# Substitutions in a nanobody directed at a DUF4258 protein

The target is a DUF4258 domain-containing protein from Bacillales, and the sequence used may represent only one domain of it.

Target sequence: MVKNPGVKVDWSNVSDHGMQRLEQRGVSEAEVNSWVKNGKALEQNGGSKWLYVTKQGAAVVAKDGTLVTVIPAANYDANMWSTVTRLFGSK

Starting nanobody (VHH): QVQLVETGGGLVQAGGSLRLSCAASGNISGIESMGWFRQAPGKQRELVAAIFRNGDTMYADSVKGRFTISRDNTKGSVYLQMNSLKPEDTAVYYCAANVLESPGTYGAYWGRGTQVTVSS

Folding the sequences together gives this model.
């Protein structure tokens, strides 16, 4: 687990697909910003992307601020469930 | 190895309540979290509620205020109190546990599921 890498979502650069995913899942910009600000960051693809994990949801953000994926907690699969347990369950 | 058995499912009218129970057996000392997932026909399985060893909980937004997860750590049992049930809550409900199997390695275990049907 890596301390917050300083990446922020560039909302001016969010793709049409990214906006569709937010609307489809009922997830607000403020919620995503909260997950990126407060979540535990896991490095992906050699540092090109970061997975920010909270108990409420997760977001994948590229190094340049591109929002790649939004996963509300209800949509966590088995791997995400194990990740949440590892990150939050032992405290 | 951990085995999970769900009980308490059934048919209930909208607005009613049910209490699901999940009994864990085997090497329960390694359980770090337990939770409930549900899957309706034609839909993806979704997390409903979870409880961690430290007592923290999480809930899907659709069930907050209506469902309460609780546990008995000494038995590795978890319960889901479901109030104000809606037809949309109709699904097979699965108990799940994440178990620390070795340092840094977690295994996931699943029950067979119990049907909950909420009639209008």
């Amino acid at each position: 687990m890596v301390k917050n890498p300083g990446v922020k979502v560039d909302w001016s650069n969010v793709s049409d697909h990214g906006m569709q995913r937010l609307e489809q899942r009922g997830v607000s910009e403020a919620e995503v910003n909260s997950w990126v600000k407060n979540g535990k960051a896991l490095e992906q693809n050699g540092g090109s992307k970061w997975l920010y994990v909270t108990k409420q949801g997760a977001a994948v953000v590229a190094k340049d601020g591109t929002l790649v994926t939004v996963i509300p907690a209800a949509n966590y699969d088995a791997n995400m469930w194990s990740t949440v347990t590892r990150l939050f369950g032992s405290k | 190895q951990v085995q999970l058995v769900e009980t308490g499912g059934g048919l209930v009218q909208a607005g009613g309540s049910l209490r699901l129970s999940c009994a864990a057996s085997g090497n329960i000392s390694g359980i770090e979290s337990m939770g409930w997932f549900r899957q309706a026909p034609g839909k993806q399985r979704e997390l409903v509620a979870a409880i961690f060893r430290n007592g923290d909980t999480m809930y899907a937004d659709s069930v907050k205020g209506r469902f309460t997860i609780s546990r008995d750590n000494t038995k590795g049992s978890v319960y889901l109190q479901m109030n104000s049930l809606k037809p949309e809550d109709t699904a097979v409900y699965y108990c799940a546990a994440n178990v620390l199997e070795s340092p840094g390695t977690y295994g996931a275990y699943w029950g067979r599921g119990t049907q909950v049907t909420v009639s209008s």

The site lies mainly toward the target's C terminus, where helical residues including Ala74, Trp81 and Thr85 are flanked by loops carrying Lys55, Tyr76 and Gly89. Residues are numbered sequentially along each chain, without an antibody numbering scheme. All structures and effects are computed predictions of the interface, with no laboratory measurement behind them. Each mutant is built from and compared with the current lead, initially the starting nanobody.

## Tyrosine 106 to glutamine

The predicted effect of changing tyrosine 106 to glutamine is that binding gets weaker. In the current lead, this CDR3 ring rests against the target's Thr85 and Arg86, whereas the mutant has no reliable placement. Glutamine probably cannot replace the broad surface that a ring offers those side chains.

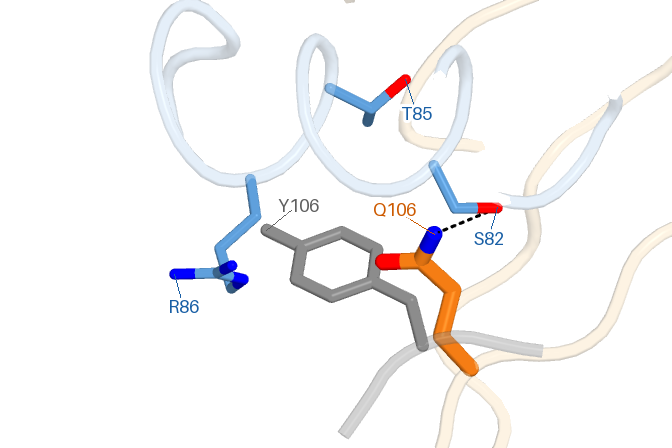
Tyrosine 106 to glutamine beside target Ser82, Thr85 and Arg86, with the old side chain gray, the new one orange and the target's residues blue. Here and below, any dashes link polar atoms that lie close in one sampled model; only those that persist from model to model count as bonds in the text.

## Alanine 50 to tryptophan

Alanine 50 to tryptophan in the binder is expected to lower affinity for the target. This CDR2 alanine only grazes the target's Trp81, and with tryptophan the complex cannot be modelled with confidence. The large indole may claim space that Trp81 needs.

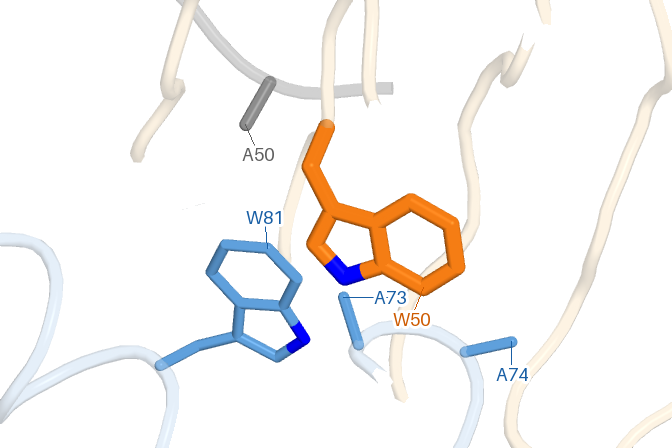
Alanine 50 to tryptophan, with target Ala73, Ala74 and Trp81.

## Phenylalanine 52 to glutamine

Predicted binding under phenylalanine 52 to glutamine is impaired. The CDR2 ring lies against the target's Lys55, Val84, Thr85 and Gly89, where helix meets loop. The mutant's position is uncertain, but a flexible, polar amide seems a poor cover for this largely nonpolar patch.

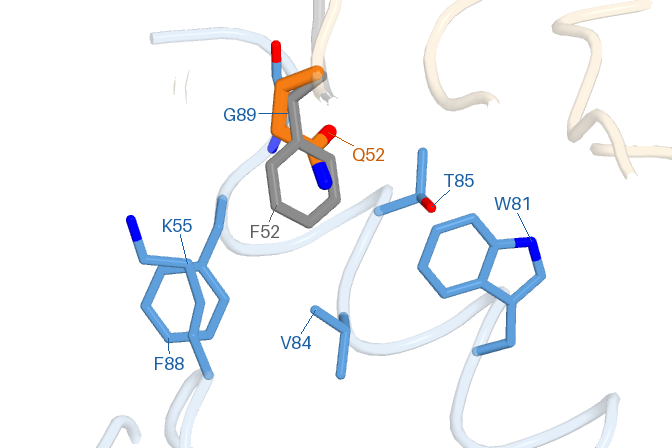
Phenylalanine 52 to glutamine, overlaid on the earlier pose, with target Lys55, Val84, Thr85 and Gly89.

## Glutamate 32 to leucine

With glutamate 32 changed to leucine, binding is predicted to be neither stronger nor weaker. The CDR1 glutamate skims the target's Thr85, Gly89 and Ser90, while leucine settles against Thr85. The binder's Phe37 gains contact with target Asp77 and Ala78, and its Trp110 with Ala78. However, its Leu47 loses both packing and a backbone hydrogen bond with target Ala74, and its Phe52 leaves Lys55. These shifts appear to cancel, and the starting design remains the current lead.

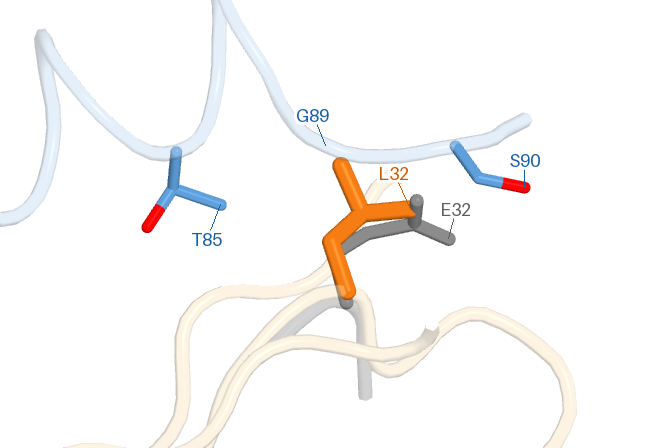
Glutamate 32 to leucine, with target Thr85, Gly89 and Ser90.

## Methionine 58 to glutamine

Methionine 58 to glutamine is expected to reduce affinity. The CDR2 methionine nestles against the target's Lys55 and Tyr76, and no dependable arrangement emerges for the mutant. Because the two side chains are similar in length, the loss probably reflects polarity: a thioether suits an aromatic ring and the hydrocarbon stem of lysine better than an amide does.

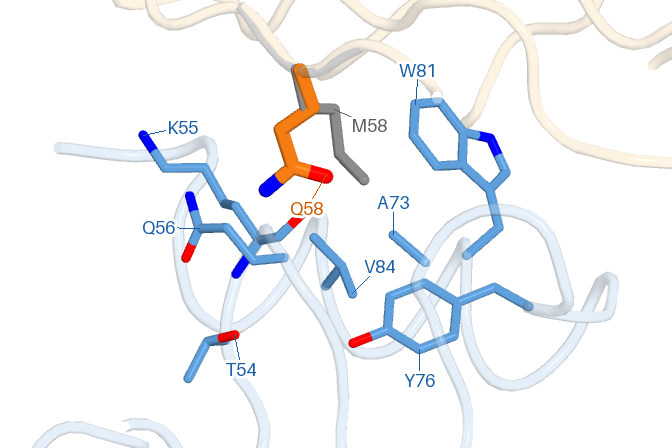
Methionine 58 to glutamine, overlaid on the earlier pose, with target residues including Lys55 and Tyr76.

## Glycine 35 to tyrosine

Modelled binding under glycine 35 to tyrosine is severely impaired. This CDR1 glycine sits at the edge of contact with the target's Trp81, and the mutant cannot be placed convincingly. The absence of a side chain may be what leaves room for the target's indole.

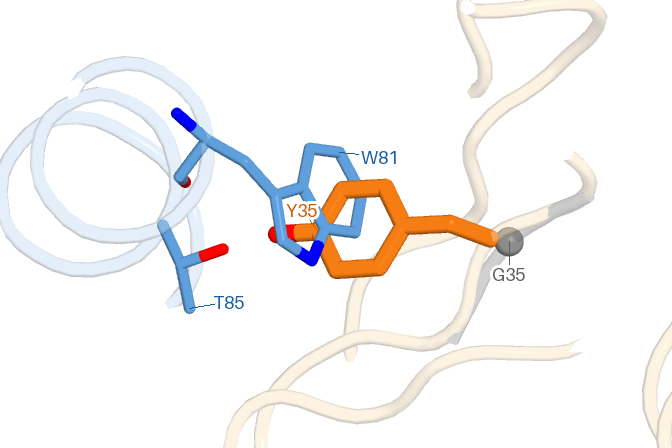
Glycine 35 to tyrosine, overlaid on the earlier pose, with target Trp81 and Thr85.

## Methionine 34 to arginine

The expected effect of methionine 34 to arginine is that binding gets stronger. Either residue at this CDR1 position makes only marginal contact with the target's Trp81, so local contacts do not explain the gain. Elsewhere, binder Glu46 now meets target Ala74, Asn54 meets Gly89 and Tyr106 meets Ser82, while binder Phe52 parts from Lys55 and Asn98 from Thr85. The effect may therefore be an indirect reseating of the nanobody. This mutant becomes the current lead.

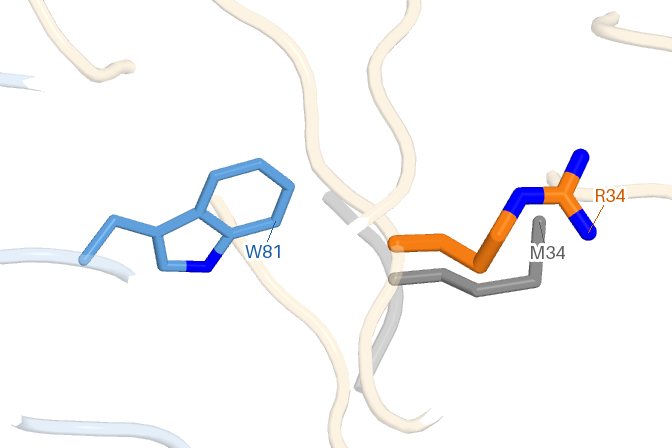
Methionine 34 to arginine, with target Trp81.

## Phenylalanine 52 to threonine and asparagine 98 to phenylalanine

Together, phenylalanine 52 to threonine and asparagine 98 to phenylalanine are expected to lower affinity. The binder adopts a different pose, in which its Thr52 keeps contact with target Thr85 but not Val84 or Gly89. In CDR3, Asn98 lies against target Trp81 and Ser82 and hydrogen-bonds to the serine, whereas Phe98 lies against Ala78 and Trp81. Lost coverage at one position or added bulk at the other could be responsible.

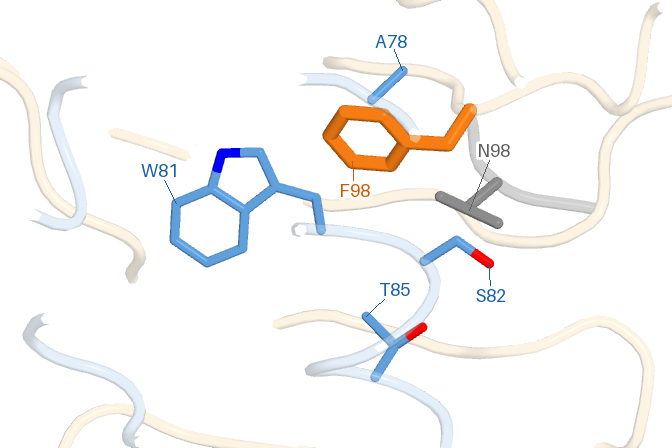
Asparagine 98 to phenylalanine, with target Ala78, Trp81, Ser82 and Thr85.

## Serine 33 to arginine

Predicted binding under serine 33 to arginine is greatly impaired. This small CDR1 residue fits against the target's Trp81 and Thr85 and hydrogen-bonds to both. The mutant yields no trustworthy complex, plausibly because a long, charged side chain cannot fit so close to the helix or reproduce those bonds.

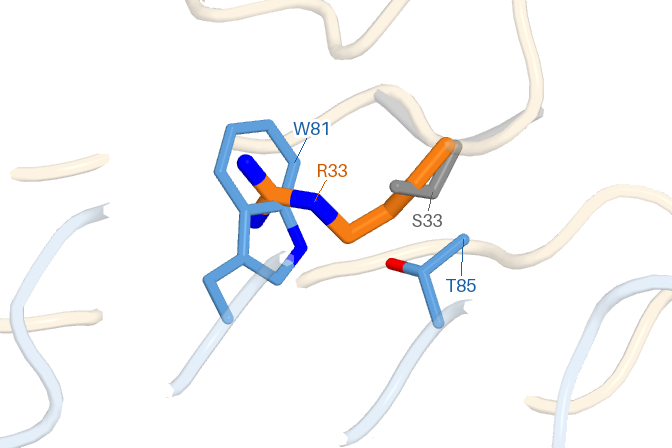
Serine 33 to arginine, overlaid on the earlier pose, with target Trp81 and Thr85.

## Alanine 96 to phenylalanine

Changing alanine 96 to phenylalanine is predicted to make binding much weaker. This CDR3 methyl group already contacts the target's Trp81, and the mutant's placement is unresolved. As at binder positions 35 and 50, an added ring probably crowds the tryptophan.

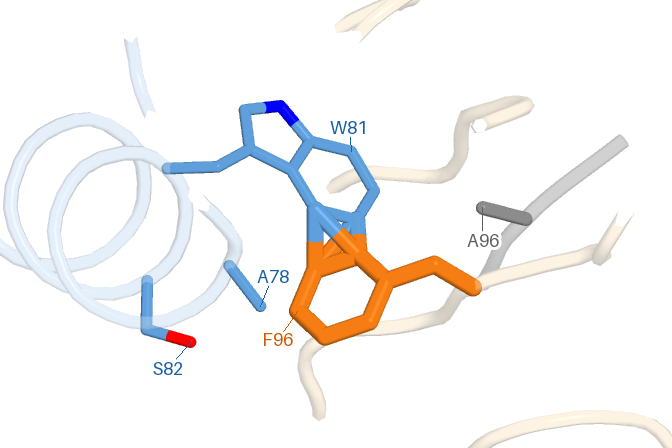
Alanine 96 to phenylalanine, with target Ala78, Trp81 and Ser82.

## Phenylalanine 52 to lysine and tyrosine 106 to histidine

Phenylalanine 52 to lysine with tyrosine 106 to histidine is expected to lower affinity sharply. In the current lead, Phe52 covers target Val84, Thr85 and Gly89, and Tyr106 covers Ser82, Thr85 and Arg86. The mutant has no well-defined pose. Lysine would bring charge to a nonpolar patch near target Lys55, and histidine offers a smaller, more polar ring, but their contributions cannot be separated.

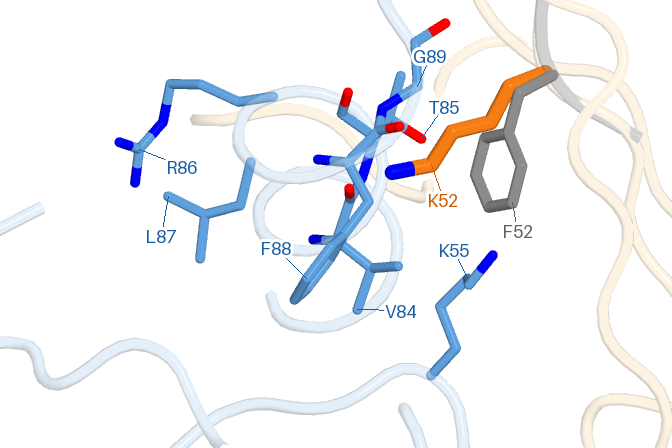
Phenylalanine 52 to lysine, overlaid on the earlier pose, with target residues including Lys55, Val84, Thr85 and Gly89.

## Asparagine 98 to leucine

Computed binding under asparagine 98 to leucine is improved. Leucine keeps the contacts with target Trp81 and Ser82 while giving up the hydrogen bond to Ser82. The binder's Ala50 closes onto Trp81, and its Ser33 loses the hydrogen bond to Thr85. A nonpolar side chain of roughly asparagine's shape seems to be worth more beside the indole than those bonds. The mutant, carrying Arg34 and Leu98, becomes the current lead.

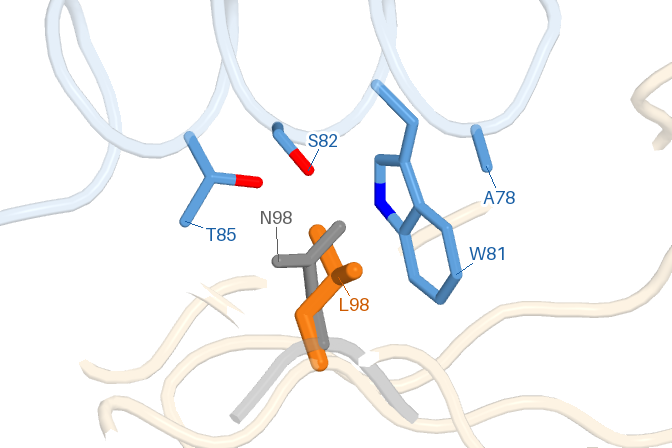
Asparagine 98 to leucine, with target Ala78, Trp81, Ser82 and Thr85.

## Asparagine 54 to aspartate and alanine 97 to proline

The predicted effect of asparagine 54 to aspartate with alanine 97 to proline is that binding gets far weaker. Asn54 in CDR2 hydrogen-bonds to the backbone of target Phe88 and, through its own backbone, to Gly89. Ala97 in CDR3 only brushes target Trp81. The mutant cannot be positioned reliably. Aspartate lacks the amide that can donate to a backbone carbonyl, and proline may distort the base of CDR3, so either could be the cause.

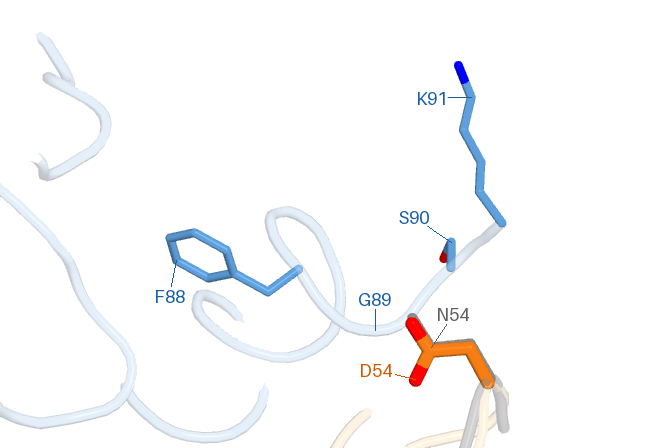
Asparagine 54 to aspartate, overlaid on the earlier pose, with target Phe88, Gly89, Ser90 and Lys91.

## Arginine 53 to serine and alanine 97 to valine

Arginine 53 to serine with alanine 97 to valine is expected to raise affinity. Arg53 in CDR2 scarcely reaches the target's Gly89, whereas Ser53 forms a hydrogen bond to its backbone. Val97, like the alanine, remains peripheral to target Trp81. The new bond is the visible difference, although valine could help by shaping CDR3, and neither substitution is tested alone. Both join Arg34 and Leu98 in the current lead.

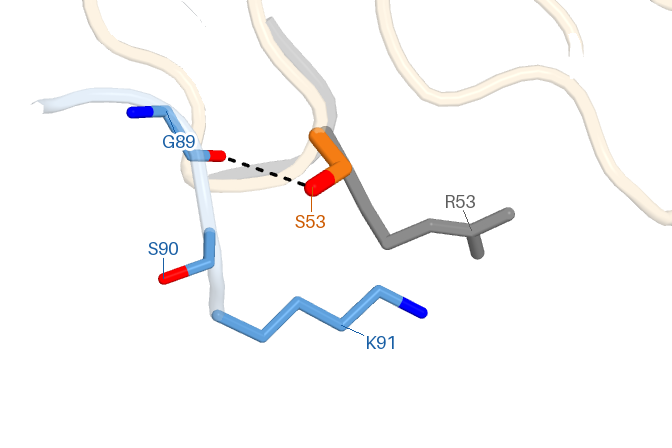
Arginine 53 to serine, with target Gly89, Ser90 and Lys91.

## Glutamate 32 to glutamine

Predicted binding under glutamate 32 to glutamine is preserved. Both side chains make only glancing contact with the target's Thr85. Together with the leucine mutant, this suggests that the charge here matters little. The current lead keeps glutamate.

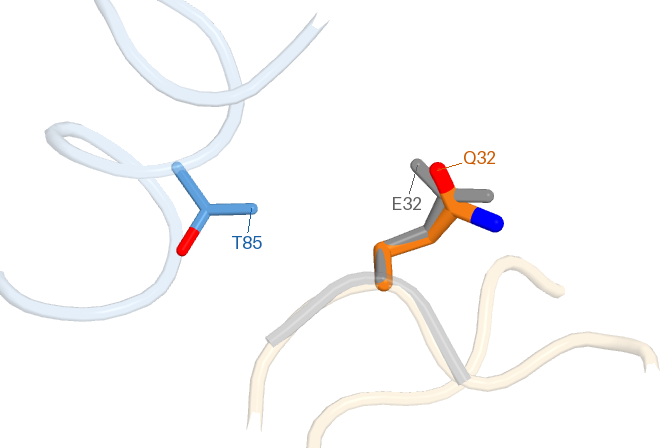
Glutamate 32 to glutamine, with target Thr85.

## Serine 53 to arginine and leucine 98 to isoleucine

With serine 53 changed to arginine and leucine 98 to isoleucine, binding is predicted to be much weaker. Arg53 forfeits the hydrogen bond to the backbone of target Gly89. Ile98 touches the same target residues that leucine does in the current lead: Trp81, Ser82 and Thr85. The binder's Ser33 regains its bond to Thr85, but its Glu46 leaves Ala74 and its Tyr106 leaves Ser82 and Thr85. Isoleucine's branching nearer the backbone may shift CDR3, though the loss cannot be assigned to either substitution alone.

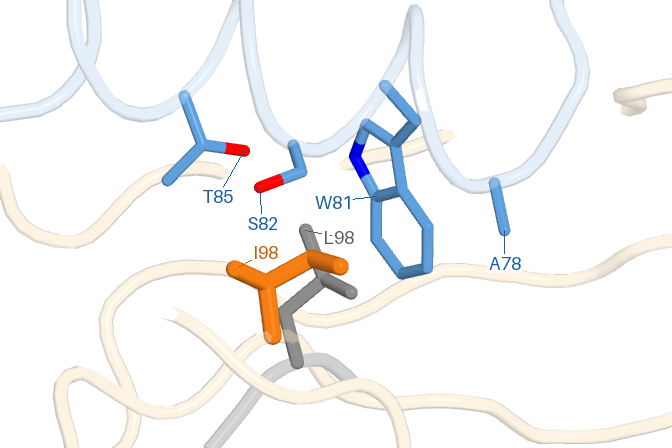
Leucine 98 to isoleucine, with target Ala78, Trp81, Ser82 and Thr85.

## Arginine 34 to methionine

Reverting arginine 34 to methionine is expected to lower affinity. Contact with the target's Trp81 is again minimal for both residues. The preference for arginine thus persists in a changed background, although the contacts still offer no explanation, and Arg34 is retained.

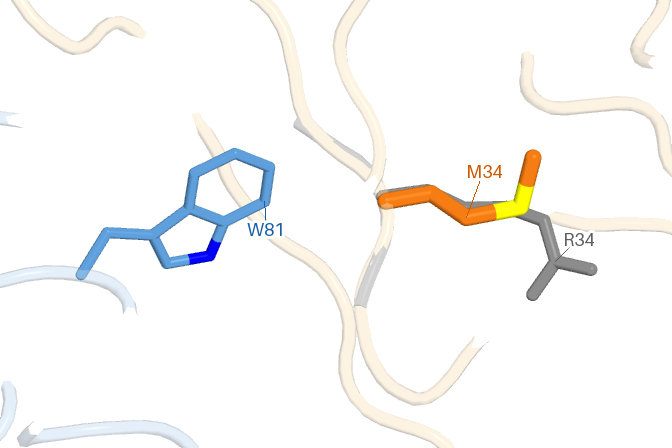
Arginine 34 to methionine, with target Trp81.

## The resulting design and what the target favors

The best design combines methionine 34 to arginine, arginine 53 to serine, alanine 97 to valine and asparagine 98 to leucine. Its interface is modelled with confidence, and its predicted binding is far better than that of the starting nanobody.

Final sequence: QVQLVETGGGLVQAGGSLRLSCAASGNISGIESRGWFRQAPGKQRELVAAIFSNGDTMYADSVKGRFTISRDNTKGSVYLQMNSLKPEDTAVYYCAVLVLESPGTYGAYWGRGTQVTVSS

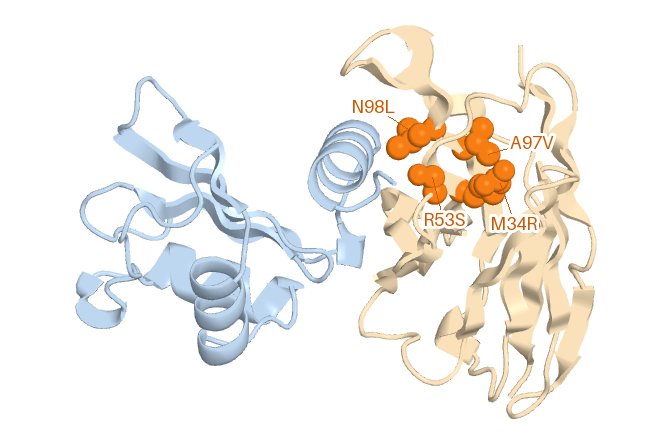
The whole final complex, with the target pale blue, the binder pale orange and the side chains that differ from the start as orange spheres.

The predictions favor a binder that leaves room for the target's Trp81. Small residues at binder positions 33, 35, 50 and 96 surround it, with Phe37 and Leu98 supplying nonpolar contact. Farther along the helix, they favor aromatic rings at binder positions 52 and 106 against target Val84, Thr85 and Arg86, and methionine at 58 against target Lys55 and Tyr76.

At the target's loop from Phe88 to Lys91, the favored design uses short, neutral polar residues, Ser53 and Asn54, to bond with the backbone. Binder Arg34 appears to help indirectly, Val97 has no separately established role, and position 32 tolerates both replacements tried. The design also retains a salt bridge from binder Asp56 to target Lys55 and a backbone bond from binder Leu47 to target Ala74, although neither binder residue is varied.

Above all, the predictions argue against adding bulk at the small positions around target Trp81, and against placing polar side chains of the kinds tried at binder positions 52, 58 and 106.